# A nanobody against Bacillales sigma-70

The starting design is a 123-residue nanobody that sets its three CDR loops against a largely helical surface of RNA polymerase subunit sigma-70 from Bacillales. The sequence used may be just one domain of that protein. Every structure and binding outcome here is computed, and none has been measured.

Target: MQHDEEIISAAIQGDRIALQNLLKSEKEKLYRMAYTYVKNEDDALEVFQQTVLQAIESVHQLKEPQYFSTWLVRICINKALAFLKNNKKLIYMDEVEERNLDNGASADVAEQMDVSNALDSLPEKFKTALMLRYYQDFTVKQIATVMECPEGTVKTILHRGLGMLKKDLKGVYADERQRDFN

Starting nanobody: QVQLQESGGGLVQAGGSLRLSCAASERSISEYLMGWFRQAPGREREFLAQIGSILNQPYYAESVKDRTTISRDNAKNTVYLEMNNLNADDTGIYFCAAKYLGFDIRGGDADYWGQGTQVTVSS

Predicted starting complex, target first:
Amino acid sequence: MQHDEEIISAAIQGDRIALQNLLKSEKEKLYRMAYTYVKNEDDALEVFQQTVLQAIESVHQLKEPQYFSTWLVRICINKALAFLKNNKKLIYMDEVEERNLDNGASADVAEQMDVSNALDSLPEKFKTALMLRYYQDFTVKQIATVMECPEGTVKTILHRGLGMLKKDLKGVYADERQRDFN
Amino acid sequence: QVQLQESGGGLVQAGGSLRLSCAASERSISEYLMGWFRQAPGREREFLAQIGSILNQPYYAESVKDRTTISRDNAKNTVYLEMNNLNADDTGIYFCAAKYLGFDIRGGDADYWGQGTQVTVSS
Repeated sequence: MQHDEEIISAAIQGDRIALQNLLKSEKEKLYRMAYTYVKNEDDALEVFQQTVLQAIESVHQLKEPQYFSTWLVRICINKALAFLKNNKKLIYMDEVEERNLDNGASADVAEQMDVSNALDSLPEKFKTALMLRYYQDFTVKQIATVMECPEGTVKTILHRGLGMLKKDLKGVYADERQRDFN
Repeated sequence: QVQLQESGGGLVQAGGSLRLSCAASERSISEYLMGWFRQAPGREREFLAQIGSILNQPYYAESVKDRTTISRDNAKNTVYLEMNNLNADDTGIYFCAAKYLGFDIRGGDADYWGQGTQVTVSS
């Protein structure tokens, strides 16, 4: 079915109703993407709103309708990363107190938080590539489109990012072995 | 519309370093793939480097990657090129380029180009 390309072409040519319908259909995907980065419902809503505003301003520059979904995800990631960079100092200071009150995590949630923490400790390019590959199930080609780099570079980033993730997890296990020794 | 202005060219001794700036105006470069090219006398324009709009991920031409650095500062609306260990083959006009939501600028299909700045490497 190619109905999205006809609607996308109309949106590119200035049809605001077409664009609004497309953005409504992508709302859940964009919100989930934003939440993956900011991990807070109110912040994810703000990132989503900024994504919509930028999409409205920029859609006329999209030359090929087939890239609409990856184009929109690129905007969302850009807004999410800018949000974290601009608000990380303020949120971090407040979160120090809130982290001390974190409670109620289950064992399964604690294990997922360990992997999530390991991902969050990676430089942004490795974290972003791994999230696109494993959370969003994007192909290397789609990741290359989002990250604005050649597919060979994406493959290298994924390989090195997995290695960095495995190293962090091995460090946790090594500490546990030393404690068992004692 | 993005307007690009290169600076920092001139005469450089062999073995020296090149430090170029490209100031953008009229529009923010924050959504643009940015790149640097050069054109030696009698040769076709050659891709040197590009830097992405999302993660500032750089990519370099294989021939220069060991001695070249591209960077950007969106707050200053500027992109930079540094190249070390220059030789005579590095003489040419250096161009800044911008492409909206481009995946790859290597083909020279940029949306906007600077006027270029001359770099001459003396032996």

Numbering runs sequentially along each chain, with no antibody scheme. From CDR1, Glu31 hydrogen-bonds to the target's helical Gln54 and Ser58. In CDR2, Ser53 and the backbone of Ile54 bond to Glu148 in a target loop, while Ile54, Leu55 and Tyr59 rest against the target's Arg74, Lys125 and Pro150, respectively.

From CDR3, Tyr100 meets the target's Ser58 and Gln61, Leu101 its Trp71 and Arg74, and Phe103 its Tyr67 and Thr145. The binder's Asp111 forms a salt bridge with target Lys63.

All mutations are in the nanobody. Each mutant is made from, and compared with, the best design so far, the incumbent.

## The contacts with Gln61 and Pro150

Y32F, in CDR1, scores far below the starting design. Tyr32 only grazes the target's Gln61, yet with phenylalanine the model cannot place the nanobody reliably. The sole chemical difference is a hydroxyl, which suggests that a polar group matters here more than the faint contact implies.

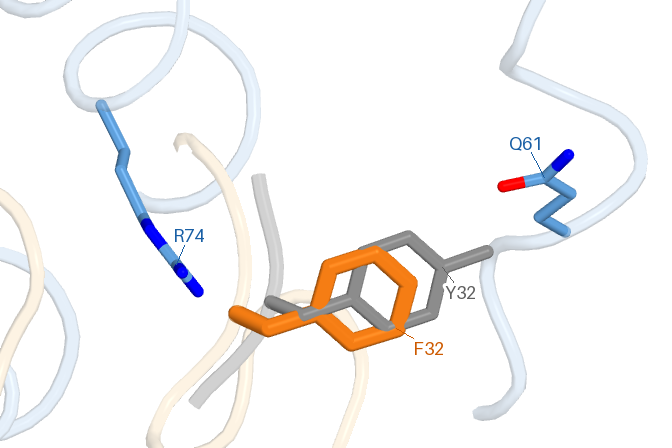
Y32F beside target Gln61 and Arg74, with the old side chain in gray, the new one in orange and target residues in blue. Dashes in these pictures mark polar contacts in a single prediction; the description keeps to bonds found in a majority of the models.

Y59S, in CDR2, is predicted to bind more weakly. The tyrosine ring lies against the target's Pro150, a common pairing of aromatic and proline rings. Serine keeps a hydroxyl but offers no comparable surface, and the mutant's position on the target becomes uncertain.

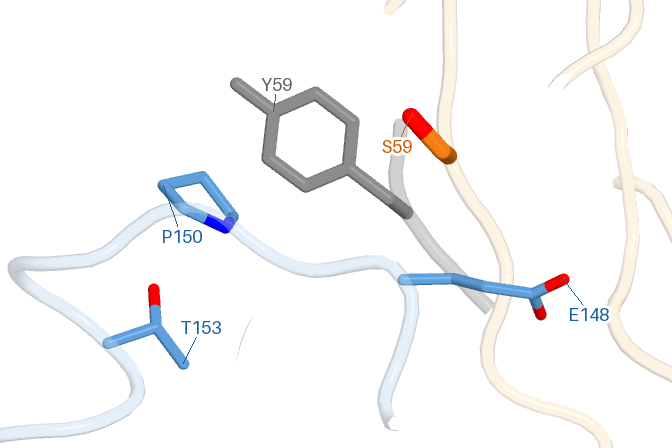
Y59S with target Glu148, Pro150 and Thr153.

With R27Y, in CDR1, computed binding goes down sharply. Arg27 merely brushes the target's Gln61, and the tyrosine mutant has no dependable binding mode. So light a contact does not explain the loss, though a rigid ring might disturb the loop.

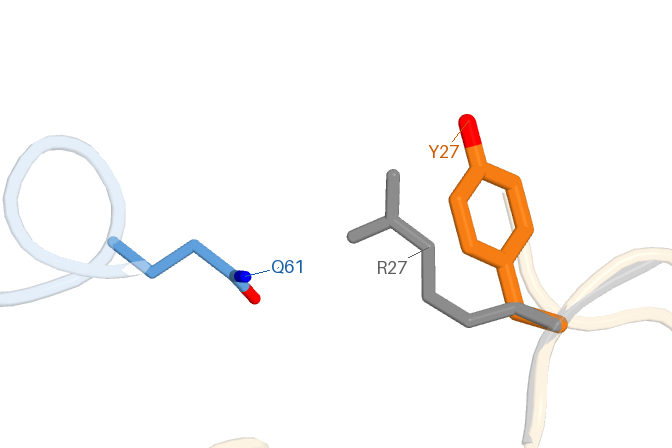
R27Y laid onto the earlier design's pose, with target Gln61.

Y59G leaves the nanobody less likely to bind, by the model. Glycine removes the side chain that meets target Pro150, and again no convincing complex emerges. Together with the serine result, this suggests that the starting design benefits from a sizeable side chain here, and it remains the incumbent.

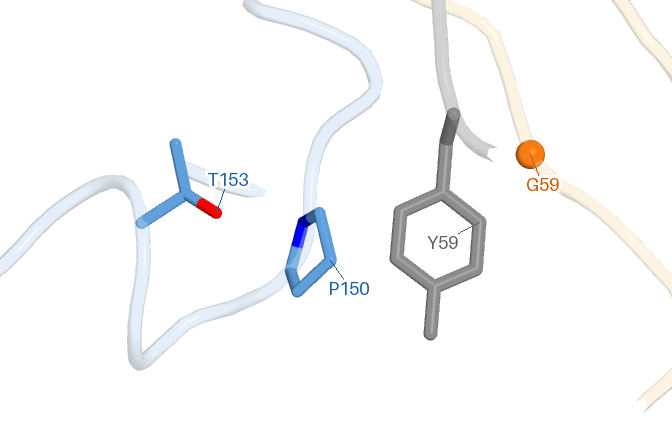
Y59G with target Pro150 and Thr153.

## The middle of CDR2

G52S scores above the starting design and becomes the incumbent. Gly52 just reaches the target's Glu148, and serine makes similarly light contact with both Met147 and Glu148. Around it, the binder's Ile54 gains contact with target Val146 and Phe103 with Pro150. Ile54 also loses its backbone bond to Glu148, and Tyr59 leaves Pro150, so that ring contact is not always needed. Serine is less flexible than glycine and may help by reseating the loop.

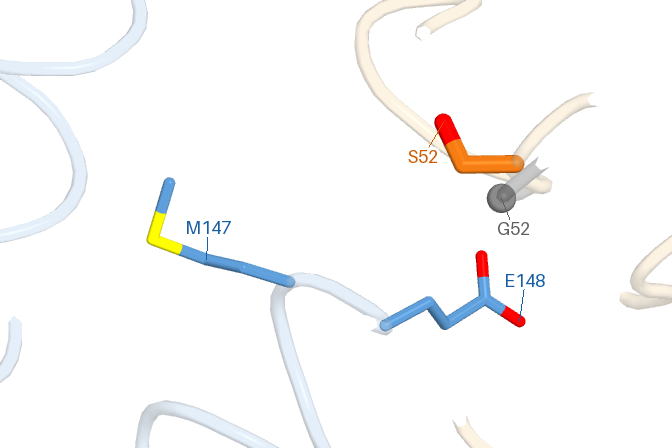
G52S with target Met147 and Glu148.

L55G is computed to be strongly unfavorable. Leu55 lies against the target's helical Glu124 and Lys125, whose side chains offer nonpolar stems beneath their charged tips. Glycine cannot cover those stems and may loosen CDR2 as well. The model finds no trustworthy placement for it.

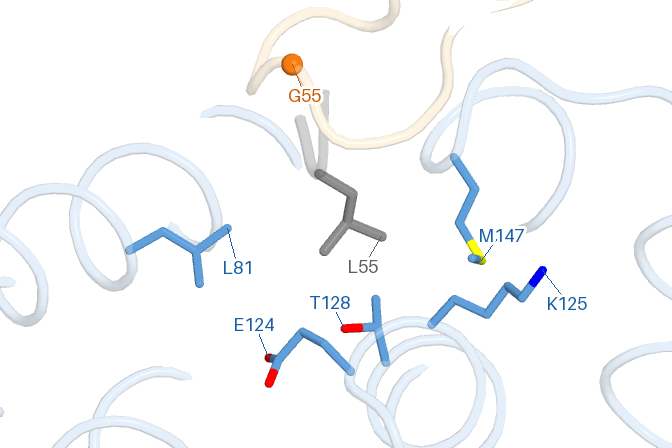
L55G laid onto the earlier design's pose, with target Leu81, Glu124, Lys125, Thr128 and Met147.

Next door, I54Y is predicted to bind much more weakly. In the incumbent, Ile54 fits against the target's Asn78 and Val146, bridging two helices. Tyrosine leaves the complex poorly defined, plausibly because a long, flat ring does not fit where a compact, branched side chain does.

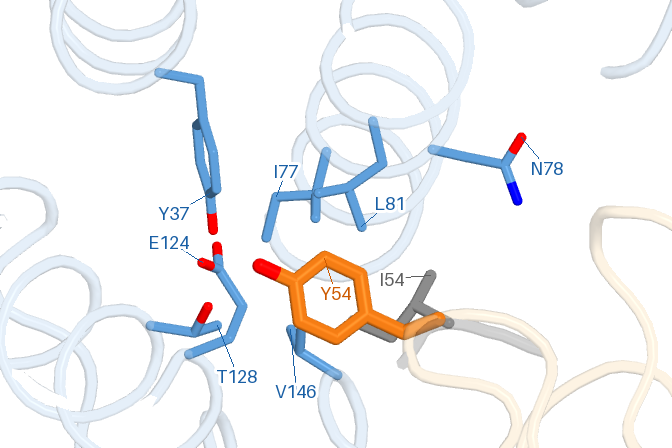
I54Y laid onto the earlier design's pose, with surrounding target residues including Ile77, Asn78, Leu81 and Val146.

## Around Trp71 and Arg74

L101P, in CDR3, scores level with the incumbent and is not kept. Leucine touches the target's Tyr67, Trp71, Arg74 and Thr145, whereas proline sits against Leu62 and Trp71. The binder's Leu55 picks up target Thr128 and Phe103 picks up Thr145. Meanwhile Glu31 loses its hydrogen bond to Gln54, Tyr32 loses one that it makes to Gln61 in the incumbent, and Tyr100 comes off Trp71. The trade appears even, perhaps because either residue gives Trp71 a nonpolar partner.

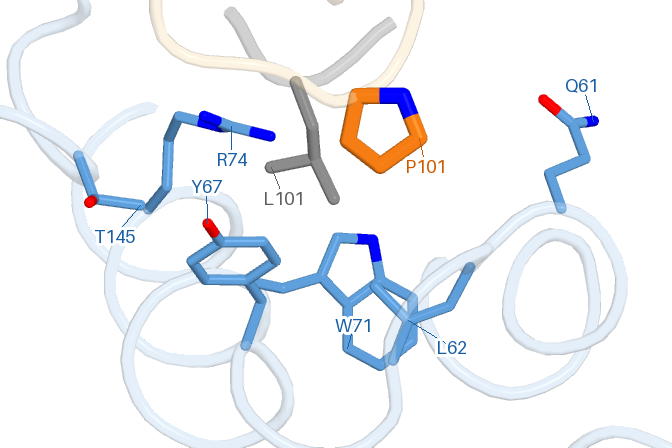
L101P with target Leu62, Tyr67, Trp71, Arg74 and Thr145.

Computed binding falls steeply with E31Q, in CDR1. Glu31 lies along the target's Gln54 and hydrogen-bonds to it and to Ser58, while its backbone bonds to Arg74. Glutamine is nearly the same shape, yet the model cannot settle on a complex. The likely difference is the carboxylate, a strong hydrogen-bond acceptor whose charge may also suit the nearby arginine.

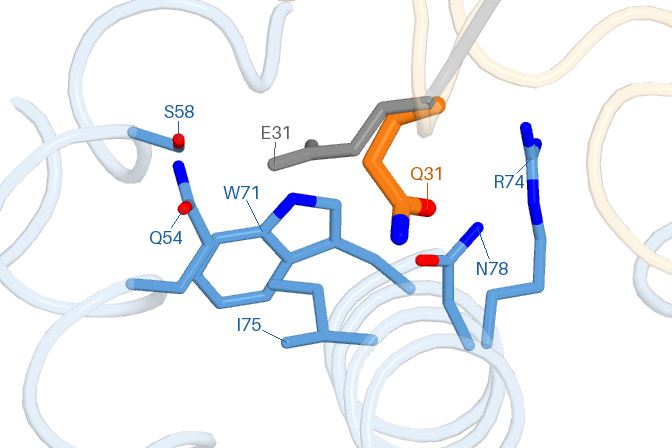
E31Q laid onto the earlier design's pose, with target residues including Gln54, Ser58 and Arg74.

## From the Glu148 loop to the Glu124 helix

F103S, in CDR3, is predicted to bind much more tightly and is carried forward alongside G52S. Phe103 lies across the target's Glu148, Cys149 and Pro150. Serine instead tucks against Ala144, and its backbone hydrogen-bonds to the backbone of Cys149. The binder's Tyr59 returns to Pro150, joined by Arg106. Removing the ring probably lets the main chains approach and frees the proline for other partners.

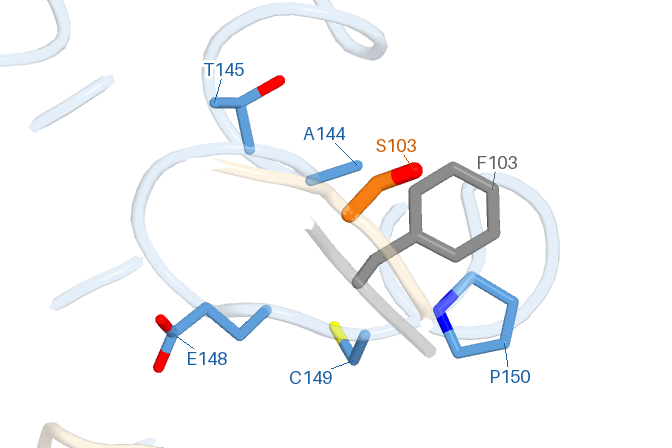
F103S with target Ala144, Thr145, Glu148, Cys149 and Pro150.

L55E, in CDR2, scores far below this new incumbent. Leu55 now contacts the target's Leu81 as well as Glu124 and Lys125, and the glutamate mutant has no reliable placement. An acid could in principle pair with the lysine, but it would also face a leucine and another acid. As with glycine, the loss of nonpolar cover is a reasonable explanation.

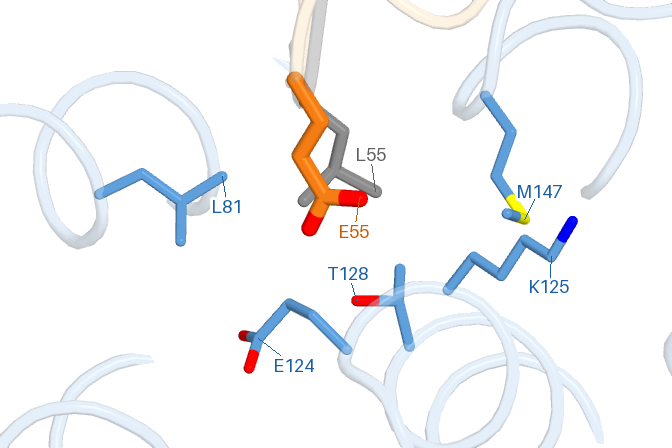
L55E with target Leu81, Glu124, Lys125, Thr128 and Met147.

## CDR1, CDR3 and the rim of the site

I105V, in CDR3, leaves computed binding essentially unchanged and is set aside. Neither side chain stays in touch with the target, so trimming one carbon has little to act on. The binder's Ser52 settles against target Glu148, without evident benefit.

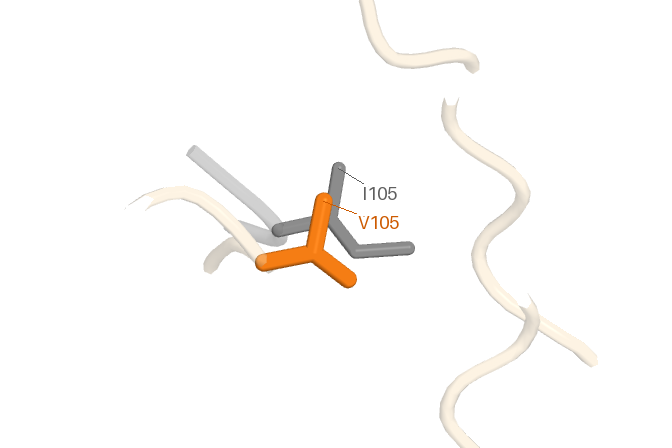
I105V, with no target residue near enough to be drawn.

Y32P makes binding far less likely, by the model. In this incumbent, Tyr32 hydrogen-bonds to the target's Gln61, and with proline the binding mode is unresolved. Both replacements tried here lack the hydroxyl, which supports a role for it, although proline also removes the aromatic ring and constrains the CDR1 backbone.

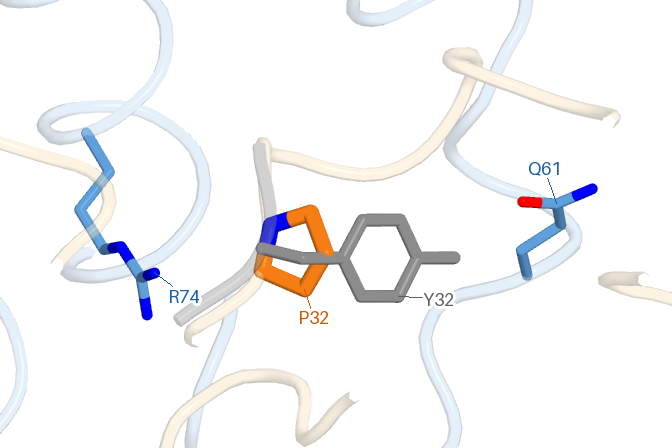
Y32P with target Gln61 and Arg74.

R27I scores about the same as the incumbent, which stays. Arg27 by now lies against the target's Gln61 and hydrogen-bonds to it and His60, while isoleucine makes no lasting contact. The binder's Glu31 swaps a bond to target Ser58 for one to Asn78, and Leu101 loses Tyr67. The arginine's bonds therefore seem dispensable. The earlier drop with tyrosine may reflect its ring, or the different design it was made in.

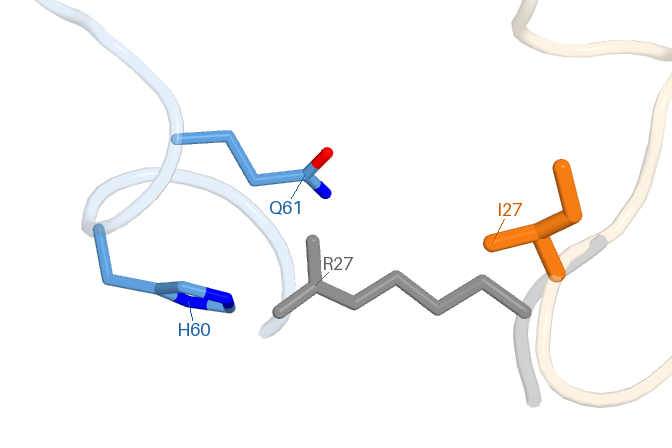
R27I with target His60 and Gln61.

S30K, also in CDR1, is computed to be neutral and is not adopted. Ser30 bonds through its backbone to the target's Asn78, which lysine only skims, and the binder's Ser52 again closes on target Glu148. Since the original bond does not use the side chain, this position probably has room for variety.

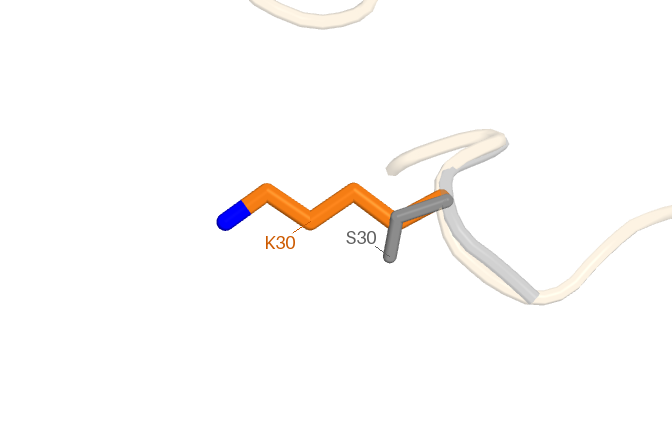
S30K, with no target residue close enough to appear.

For Y100P, in CDR3, the model predicts much weaker binding. Tyr100 rests against the target's Gln61 and Trp71 and hydrogen-bonds to the tryptophan, whereas proline offers only a backbone bond to Arg74. The neighboring Leu101 loses its contact with that arginine, and a new bond from the binder's Glu31 to Gln61 does not compensate. The site appears to favor a large ring with a polar tip, though backbone strain from proline could contribute.

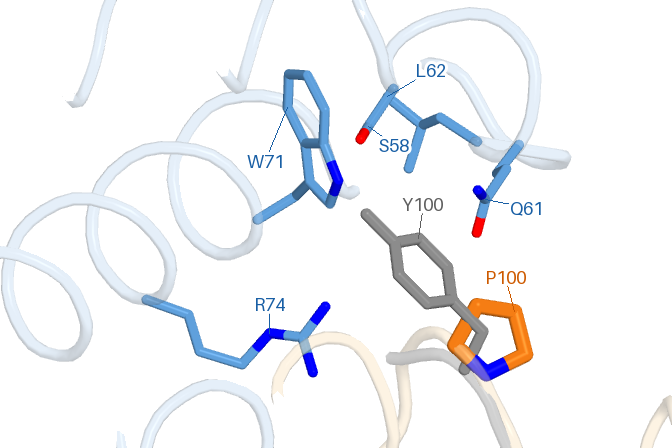
Y100P with target Ser58, Gln61, Leu62, Trp71 and Arg74.

## CDR2 opposite Lys125 and Met147

With Q57I, computed binding goes up, and the mutation is kept. Gln57 hardly reaches the target's Lys125, while isoleucine nestles against Met147 and Cys149, whose sulfur-containing side chains suit a nonpolar partner. The binder's Ser52 also meets target Glu148, and Tyr100 gains a hydrogen bond to Arg74, though Arg106 leaves Pro150. The new hydrophobic contact is the likeliest source of the gain, since the Ser52 contact also appears in neutral mutants.

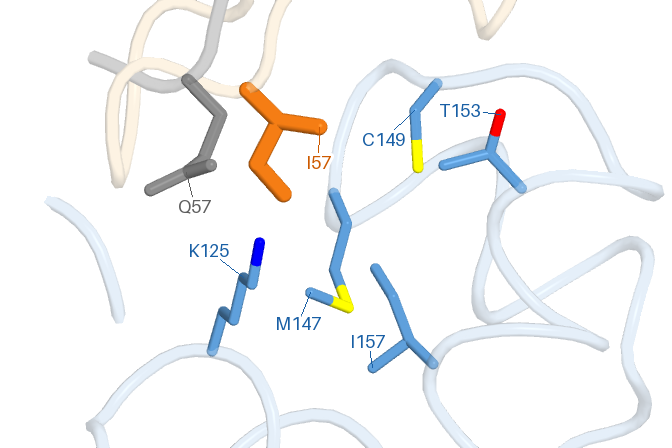
Q57I with target Lys125, Met147, Cys149, Thr153 and Ile157.

## What this surface asks of a binder

The best design overall combines G52S, F103S and Q57I. It scores far above the start, and its interface is predicted with confidence.

Final nanobody: QVQLQESGGGLVQAGGSLRLSCAASERSISEYLMGWFRQAPGREREFLAQISSILNIPYYAESVKDRTTISRDNAKNTVYLEMNNLNADDTGIYFCAAKYLGSDIRGGDADYWGQGTQVTVSS

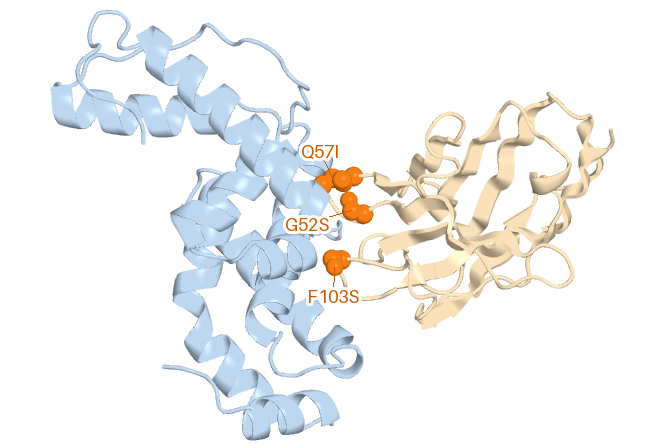
The whole final complex, with the target in pale blue, the nanobody in pale orange and the side chains that differ from the start as orange spheres.

The predictions favor aliphatic side chains in CDR2. In the final design, Ile54 meets the target's Ile77, Asn78 and Met147, Leu55 covers Leu81, Glu124, Lys125 and Thr128, and Ile57 lies against Met147 and Cys149. Close to the target's Glu148 loop, they favor small residues, with serine at binder positions 52 and 103, while the larger Tyr59 reaches Pro150.

Opposite the target's Gln54, Gln61, Trp71 and Arg74, the model prefers an acid at binder position 31 and tyrosines at 32 and 100, with either leucine or proline at 101. Ser53 on target Glu148 and Asp111 on target Lys63 appear in both the starting and final designs but are untested. Binder positions 27, 30 and 105 each tolerate a substitution without gaining from it.

The predictions argue against tyrosine at 27 or 54, glycine or an acid at 55, a very small residue at 59, and phenylalanine or proline at 32 or proline at 100. They also warn against trusting changes that merely look conservative, since removing the charge of Glu31 or the hydroxyl of Tyr32 brings a large loss in computed binding.